The target was MliC, the membrane-bound lysozyme inhibitor of c-type lysozyme from Enterobacterales: MKKMLLAVLALGLTGCVNPYNYREDQKPEALFSTSRDASDVQQCILAAWQNTPLMSAILQQKTGMYYSVLASGDNVDVYSDNGRTLIKFYSLRGSLDITNGKEKRISGIKSCL

The starting binder was this nanobody, numbered sequentially along its chain: EVQLVESGGGLVQPGGSLRLSCAASGYTSSISWMGWYRQAPGKGREFVAAILSDGSTFYADSVKGRFTISRDNSKNTVYLQMNSLRAEDTAVYYCAADTYNSPTSTYWGQGTQVTVSS

Backbone model:
């Protein structure tokens, strides 16, 4: 089964979603808020996704105000807004997410709130 | 809990306009985004537009430039201004909202019919 095909070939034909543009054209799949510090939340999510990597490399990145965790089309931005930490989760996984990958990513995020 | 009540649907000729409204009540401060989906007969429910709590907006490619989502000052009512309507816009339009930290519990309105026919 083609995990790359789940993420990349579900888009099939267009310019690839990459670590710098995924937030531009996608509505976030899920949003979260917490009182925890943004950098601490990023590190927590990094560790949680590394424990259940779903055959993806799990990378961290800082882009402007965003503390991000990247997993090949399952990407999360963590940032501070008015004394709260906000979290936007983006996923290329479609409605036929037969491995429950979105649920597993979200569970990792929720464990860090 | 969040409750969503829609209004503004109806019959309109091609090229016409309609404005849909959705009023939210209940724990509205927990809403992370509000928006619109639609479902044509025999098809799945498809995304139309959304406005996030930070004011950012998103549109399906099929409606960009024709539809505008906006929000009132209270942030409890969202609008979908639909211009240059086409037959393929015919569908039941549903208001939808998620709350922070509970993304698997999307709230849905009752749906309002939009029919574009000459």

All structures and binding effects here were computed, and only experiments could confirm them.

The first variant was D54W/N101V. In the binder's CDR2, D54 formed a salt bridge with target K88. In CDR3, N101 hydrogen-bonded to the target backbone at L31 and S33 and lay against F32 and L113. Predicted binding was far weaker than for the starting design. No reliable pose emerged, so the new contacts were unknown, but tryptophan could not have kept the salt bridge.

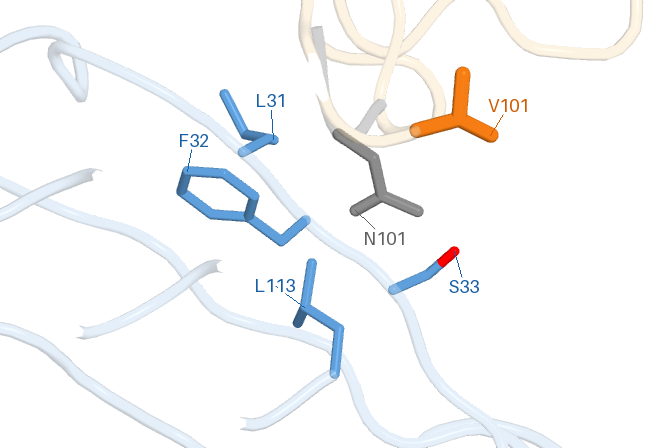
N101V overlaid on the earlier pose near target L31, F32 and S33, with the old side chain gray, the new one orange and target residues blue. Throughout, dashed lines are the polar contacts of just the one model drawn; some don't hold up in repeat predictions, and the text doesn't count them.

Y100L/N101F changed two CDR3 neighbors, both of which touched target L31 and F32. This variant underperformed the starting design in silico and could not be placed with confidence. Moving the aromatic ring one position along the loop may have suited that strand poorly, though neither mutation was tested alone.

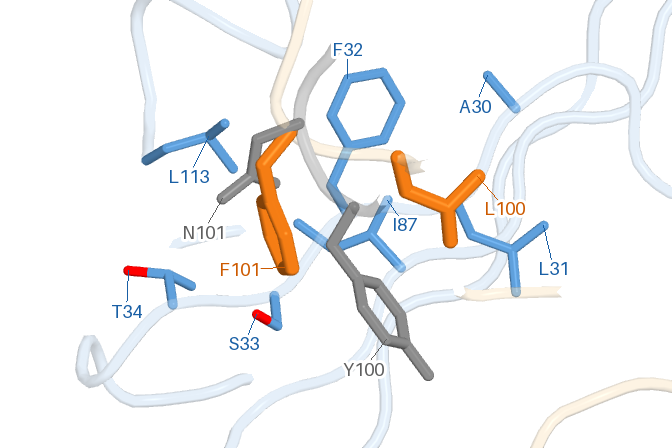
Y100L/N101F overlaid on the earlier pose near target L31, F32 and S33.

F58Y/N101F paired the same replacement of N101 with a hydroxyl on CDR2 residue F58, whose ring rested on the target loop at Q26, K27 and P28. The result was a large predicted loss. The binding geometry was uncertain, but one possible cost was putting a bulky ring where a small polar side chain had met the target backbone.

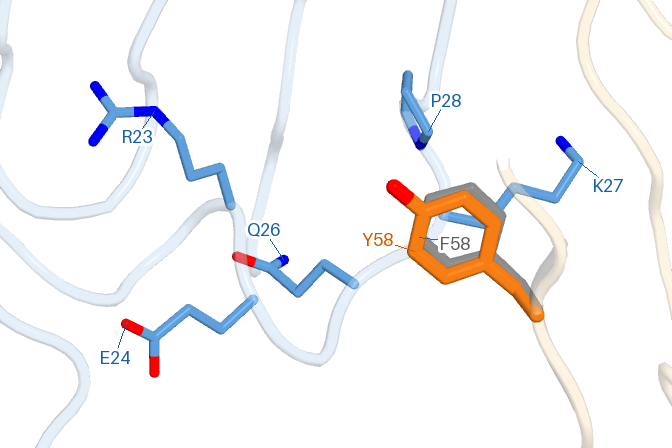
F58Y overlaid on the earlier pose near target Q26, K27 and P28.

Next came N101Y/S105D, which replaced the asparagine beside target L31 to S33 and a CDR3 serine with no lasting target contact. Predicted affinity was much lower, and there was no dependable pose. A large ring at binder position 101 was again a suspect, although the added charge could also have mattered.

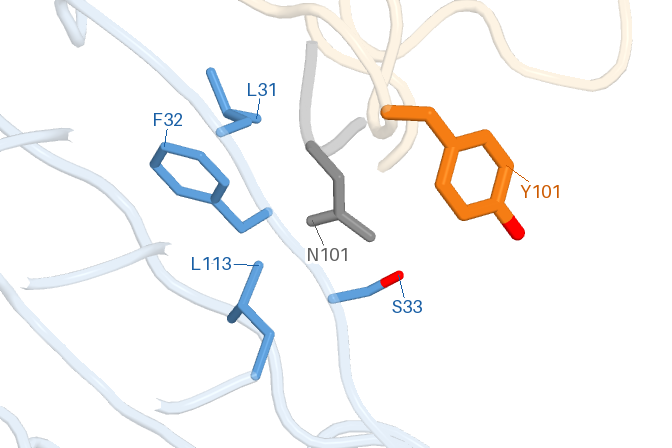
N101Y with target L31, F32, S33 and L113.

L52Y/Y100L altered two binder residues that shared target L31: L52 in CDR2 also touched P28, and Y100 also touched F32. The pair was predicted to destabilize the complex greatly, so the starting design remained the best so far. With no trustworthy structure, the contacts offered no explanation.

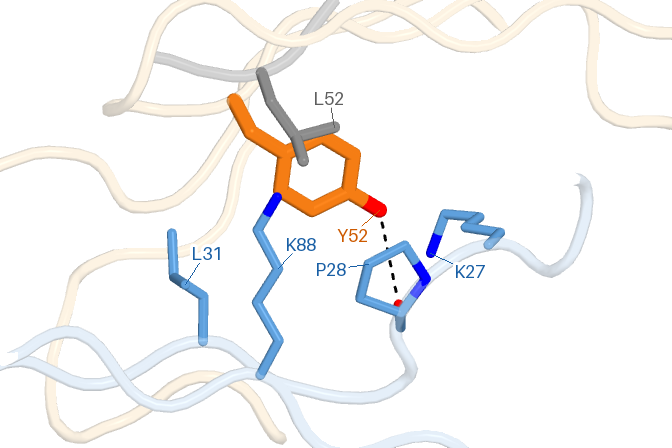
L52Y with target K27, P28, L31 and K88.

L52F/F58Y stayed within CDR2, where L52 lay on target P28 and L31, and F58 on Q26 through P28. Predicted binding was stronger, and this became the best design so far. Binder F52 now reached target K27 as well, while Y58 kept its packing and added a hydrogen bond to target K88. Binder D54, S56 and Y100 gained hydrogen bonds to target Y79, K88 and R84, respectively, although N101 lost its backbone bond to target L31 and P103 left target I106. Broader aromatic cover of the loop and more polar partners for K88 probably outweighed those losses.

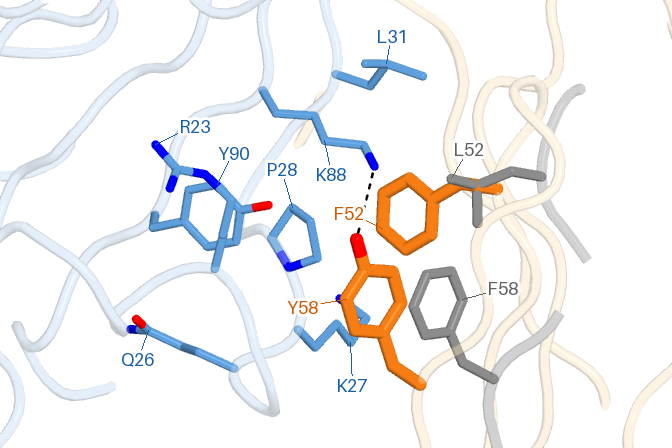
L52F/F58Y with target Q26, K27, P28, L31 and K88.

On that new background, D54R/P103L replaced the aspartate that bonded to target Y79 and K88 and the CDR3 proline that sat on target A30 and F32. It underperformed by a wide margin in silico. No pose was convincing, but arginine would be expected to repel K88, and leucine would remove proline's constraint on the loop.

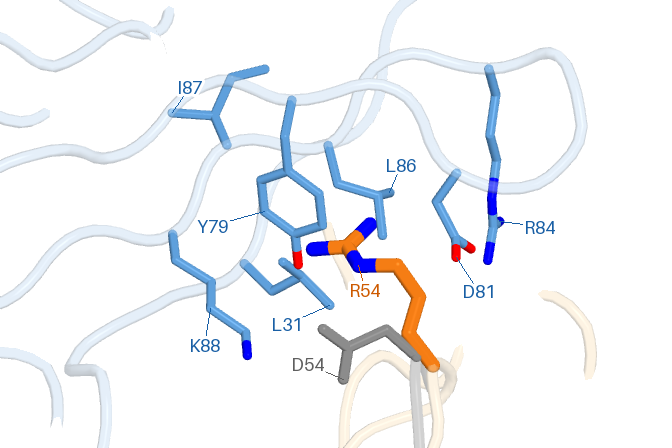
D54R overlaid on the earlier pose near target Y79, R84 and K88.

W33F/D54A shrank two side chains: the CDR1 tryptophan against target K27 and the aspartate paired with target Y79 and K88. Predicted affinity fell sharply, and the binder's placement was unresolved. Alanine could make neither of the aspartate's polar interactions, and the smaller ring may have covered less of K27.

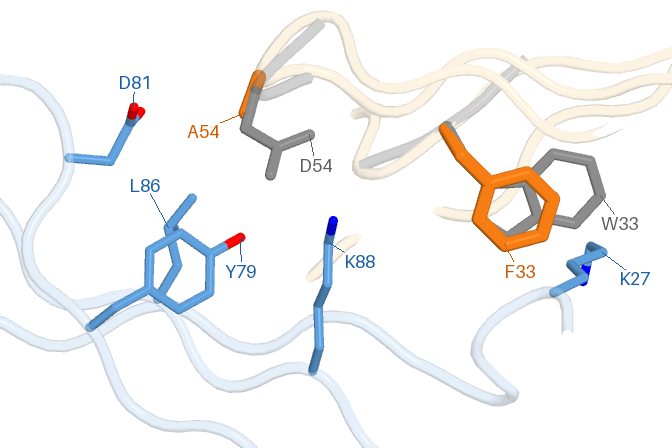
W33F/D54A overlaid on the earlier pose near target K27, Y79 and K88.

S56D/N101D introduced two negative charges. S56 in CDR2 had hydrogen-bonded to target K88, while N101 by then touched target F32 and hydrogen-bonded to S33 and K110. The variant was predicted to stabilize the complex, and both mutations were carried forward. Binder D56 formed a salt bridge with K88, D101 made no persistent contact, and P103 picked up target K110. A second carboxylate beside K88 was the likeliest benefit, though it was not isolated. The asparagine's contacts were apparently dispensable here.

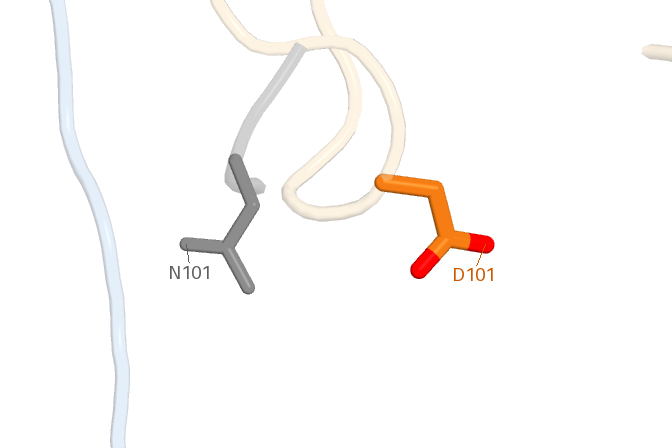
N101D, with the old binder overlaid on the new pose and no target residue close enough to draw.

In S53T/P103S, the CDR2 serine had only grazed target L31, whereas the proline had pressed against target F32 and K110. Predicted binding was much weaker than for the best design so far. Binder T53 merely brushed target L31 and R84, and S103 kept F32 but lost K110. Giving up proline's nonpolar, rigid ring plausibly cost more than the extra methyl group offered.

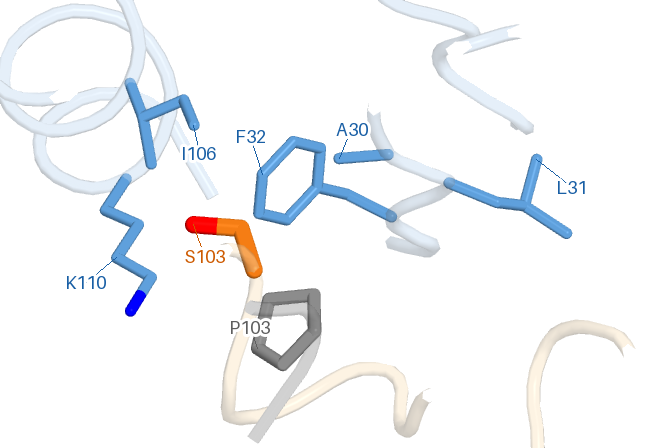
P103S with target F32, I106 and K110.

S53T/T104S combined the same mutation near target L31 with one at CDR3 residue T104, which leaned on I106 in the target's helix. A large predicted loss followed. T53 still barely reached L31, and S104 had no stable contact. Serine lacks threonine's methyl group, which suggested that this small hydrophobic contact with the helix mattered.

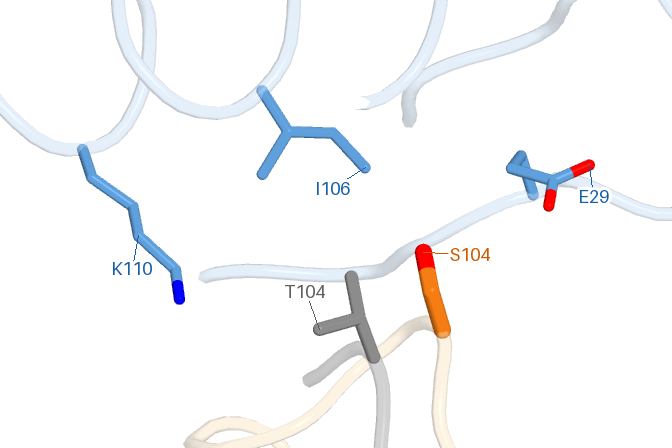
T104S with target E29, I106 and K110.

P103S/T104S changed both CDR3 residues that together covered target F32, K110 and I106. The complex was predicted to be strongly destabilized. Binder S103 only skimmed I106 and K110, and S104 held no steady contact. Two small polar side chains seemed a poor match for this largely nonpolar patch.

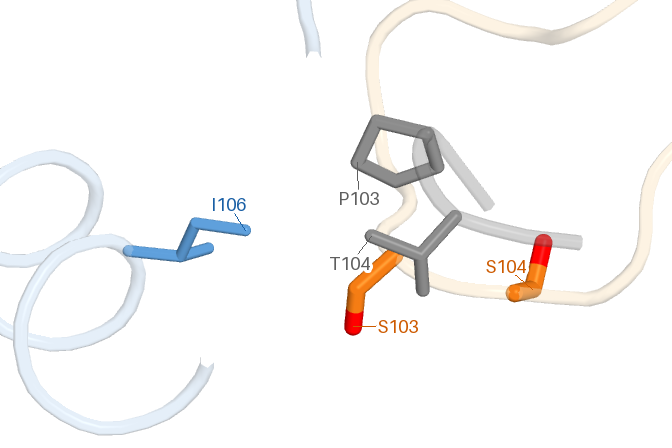
P103S/T104S near target I106, with the old binder overlaid on the new pose.

S53T/S105G replaced the serine at the edge of target L31 and the CDR3 serine that had no regular partner. Predicted affinity was lower. Binder T53 made glancing contact with target L31 and R84, and G105 remained unengaged. The contacts did not explain the loss, though glycine may have loosened the loop.

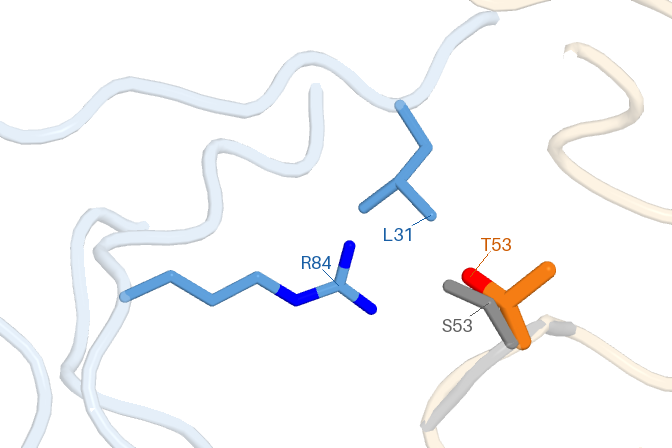
S53T with target L31 and R84.

Y58F/P103G took the hydroxyl from Y58, which lay on the target loop and bonded to K88, and the ring from P103, which met target F32 and K110. In silico, it fell far short of the best design so far. No reliable pose was found, and either the missing hydrogen bond or a more flexible CDR3 could have contributed.

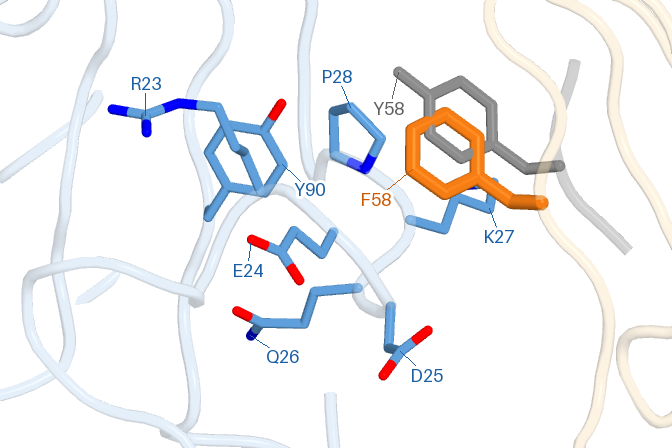
Y58F with target Q26, K27, P28 and Y90.

S53V/Y100L exchanged the serine that grazed target L31 and the tyrosine that lay across target L31, F32 and S33. This was a predicted gain, and it became the best design so far. Binder V53 settled against target L31 and R84, while L100 only brushed L31 and S33. Binder T104 added target F32, and P103 lost K110. Valine resembles threonine in shape but is wholly nonpolar, which may have suited L31 and the hydrocarbon stem of R84. Y100L had also appeared in two losing variants, so its own contribution remained unclear.

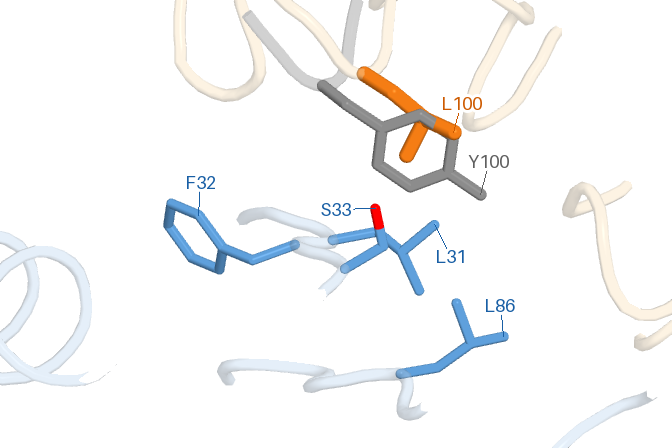
Y100L with target L31, F32 and S33.

With those mutations retained, D54M/P103A replaced the binder's partner for target Y79 and K88 and its proline on target F32. Predicted binding weakened greatly, leaving no well-defined pose. Methionine could not supply the negative charge, and alanine offered less surface and rigidity than proline, so both were plausible causes.

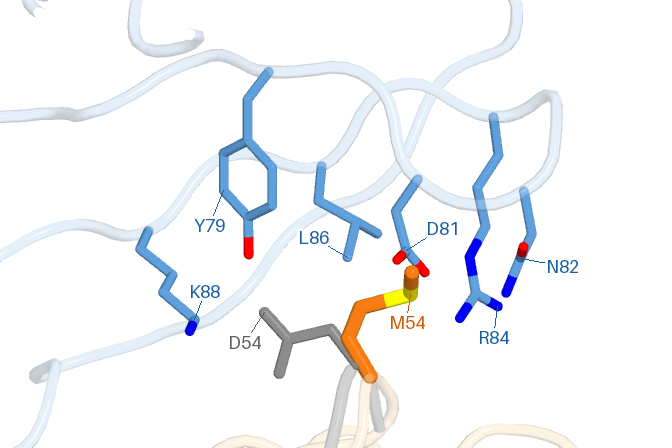
D54M overlaid on the earlier pose near target Y79, D81 and K88.

L100R/P103T changed the leucine lightly touching target L31 and S33, along with the proline on F32. It underperformed heavily in silico. The pose shifted: binder R100 lay against L31, but T103 only grazed target I106, V53 lost target R84, and T104 lost both F32 and I106. The proline may have helped position its neighbor, although the arginine could also have driven the shift.

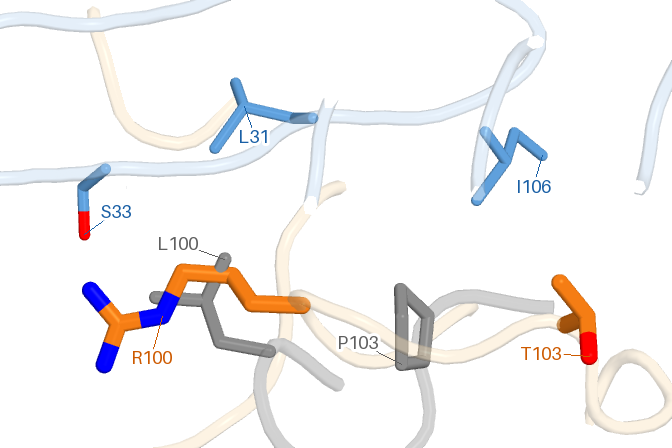
L100R/P103T near target L31, S33 and I106, with the old binder overlaid on the new pose.

D56Y/Y58D swapped two CDR2 side chains. D56 had formed a salt bridge with target K88, and Y58 had covered target Q26 through P28 while hydrogen-bonding to K88 and Y90. Predicted affinity was far lower. In a different pose, binder Y56 bonded to target D81 and lay on R84 and L86, while D58 paired with K88 but sat close to the negatively charged D81. That repulsion and the loss of the ring over the loop probably outweighed the new contacts.

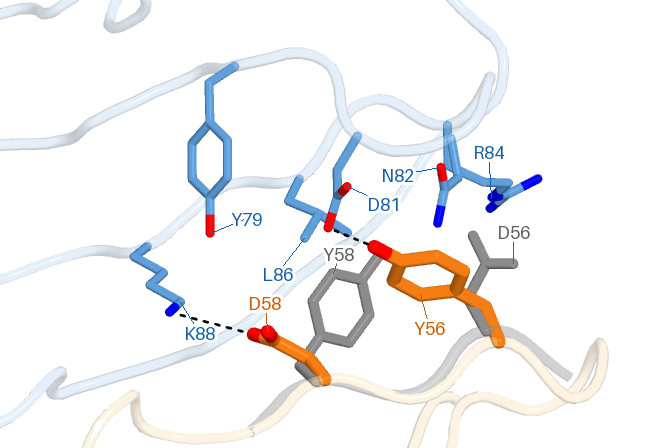
D56Y/Y58D near target D81, R84, L86 and K88, with the old binder overlaid on the new pose.

The best design overall carried L52F/S53V/S56D/F58Y/Y100L/N101D, had a confidently modelled interface, and far outperformed the starting design in silico: EVQLVESGGGLVQPGGSLRLSCAASGYTSSISWMGWYRQAPGKGREFVAAIFVDGDTYYADSVKGRFTISRDNSKNTVYLQMNSLRAEDTAVYYCAADTLDSPTSTYWGQGTQVTVSS

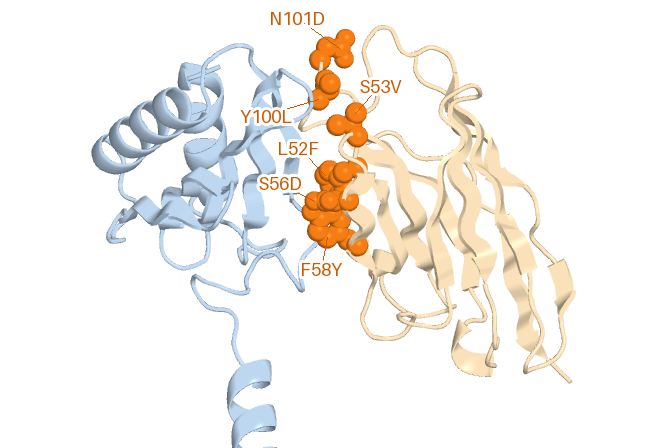
The final complex, with the target pale blue, the binder pale orange and the side chains that differ from the start as orange spheres.

For this target, the predictions favored surrounding K88 with acidic and polar partners. Binder D54 and D56 supplied salt bridges and Y58 a hydrogen bond, with D54 also reaching target Y79 and Y58 reaching Y90. They favored aromatic cover of the target loop around K27 and P28, provided by binder W33, F47, F52 and Y58 alongside the small A50, while framework K64 paired with target D25. Compact side chains suited the nonpolar patches: binder S32 and V53 on target L31, P103 on F32, and T104 on F32 and I106. Binder positions 100 and 101 needed little direct contact.

The predictions disfavored variants that removed the charge at binder position 54, replaced P103, trimmed T104 to serine, put a hydrophobic or aromatic residue at 101, or swapped the acid and ring at 56 and 58. Because every variant carried two mutations, these preferences were inferences, best supported where different replacements all accompanied predicted losses, as at D54 and P103.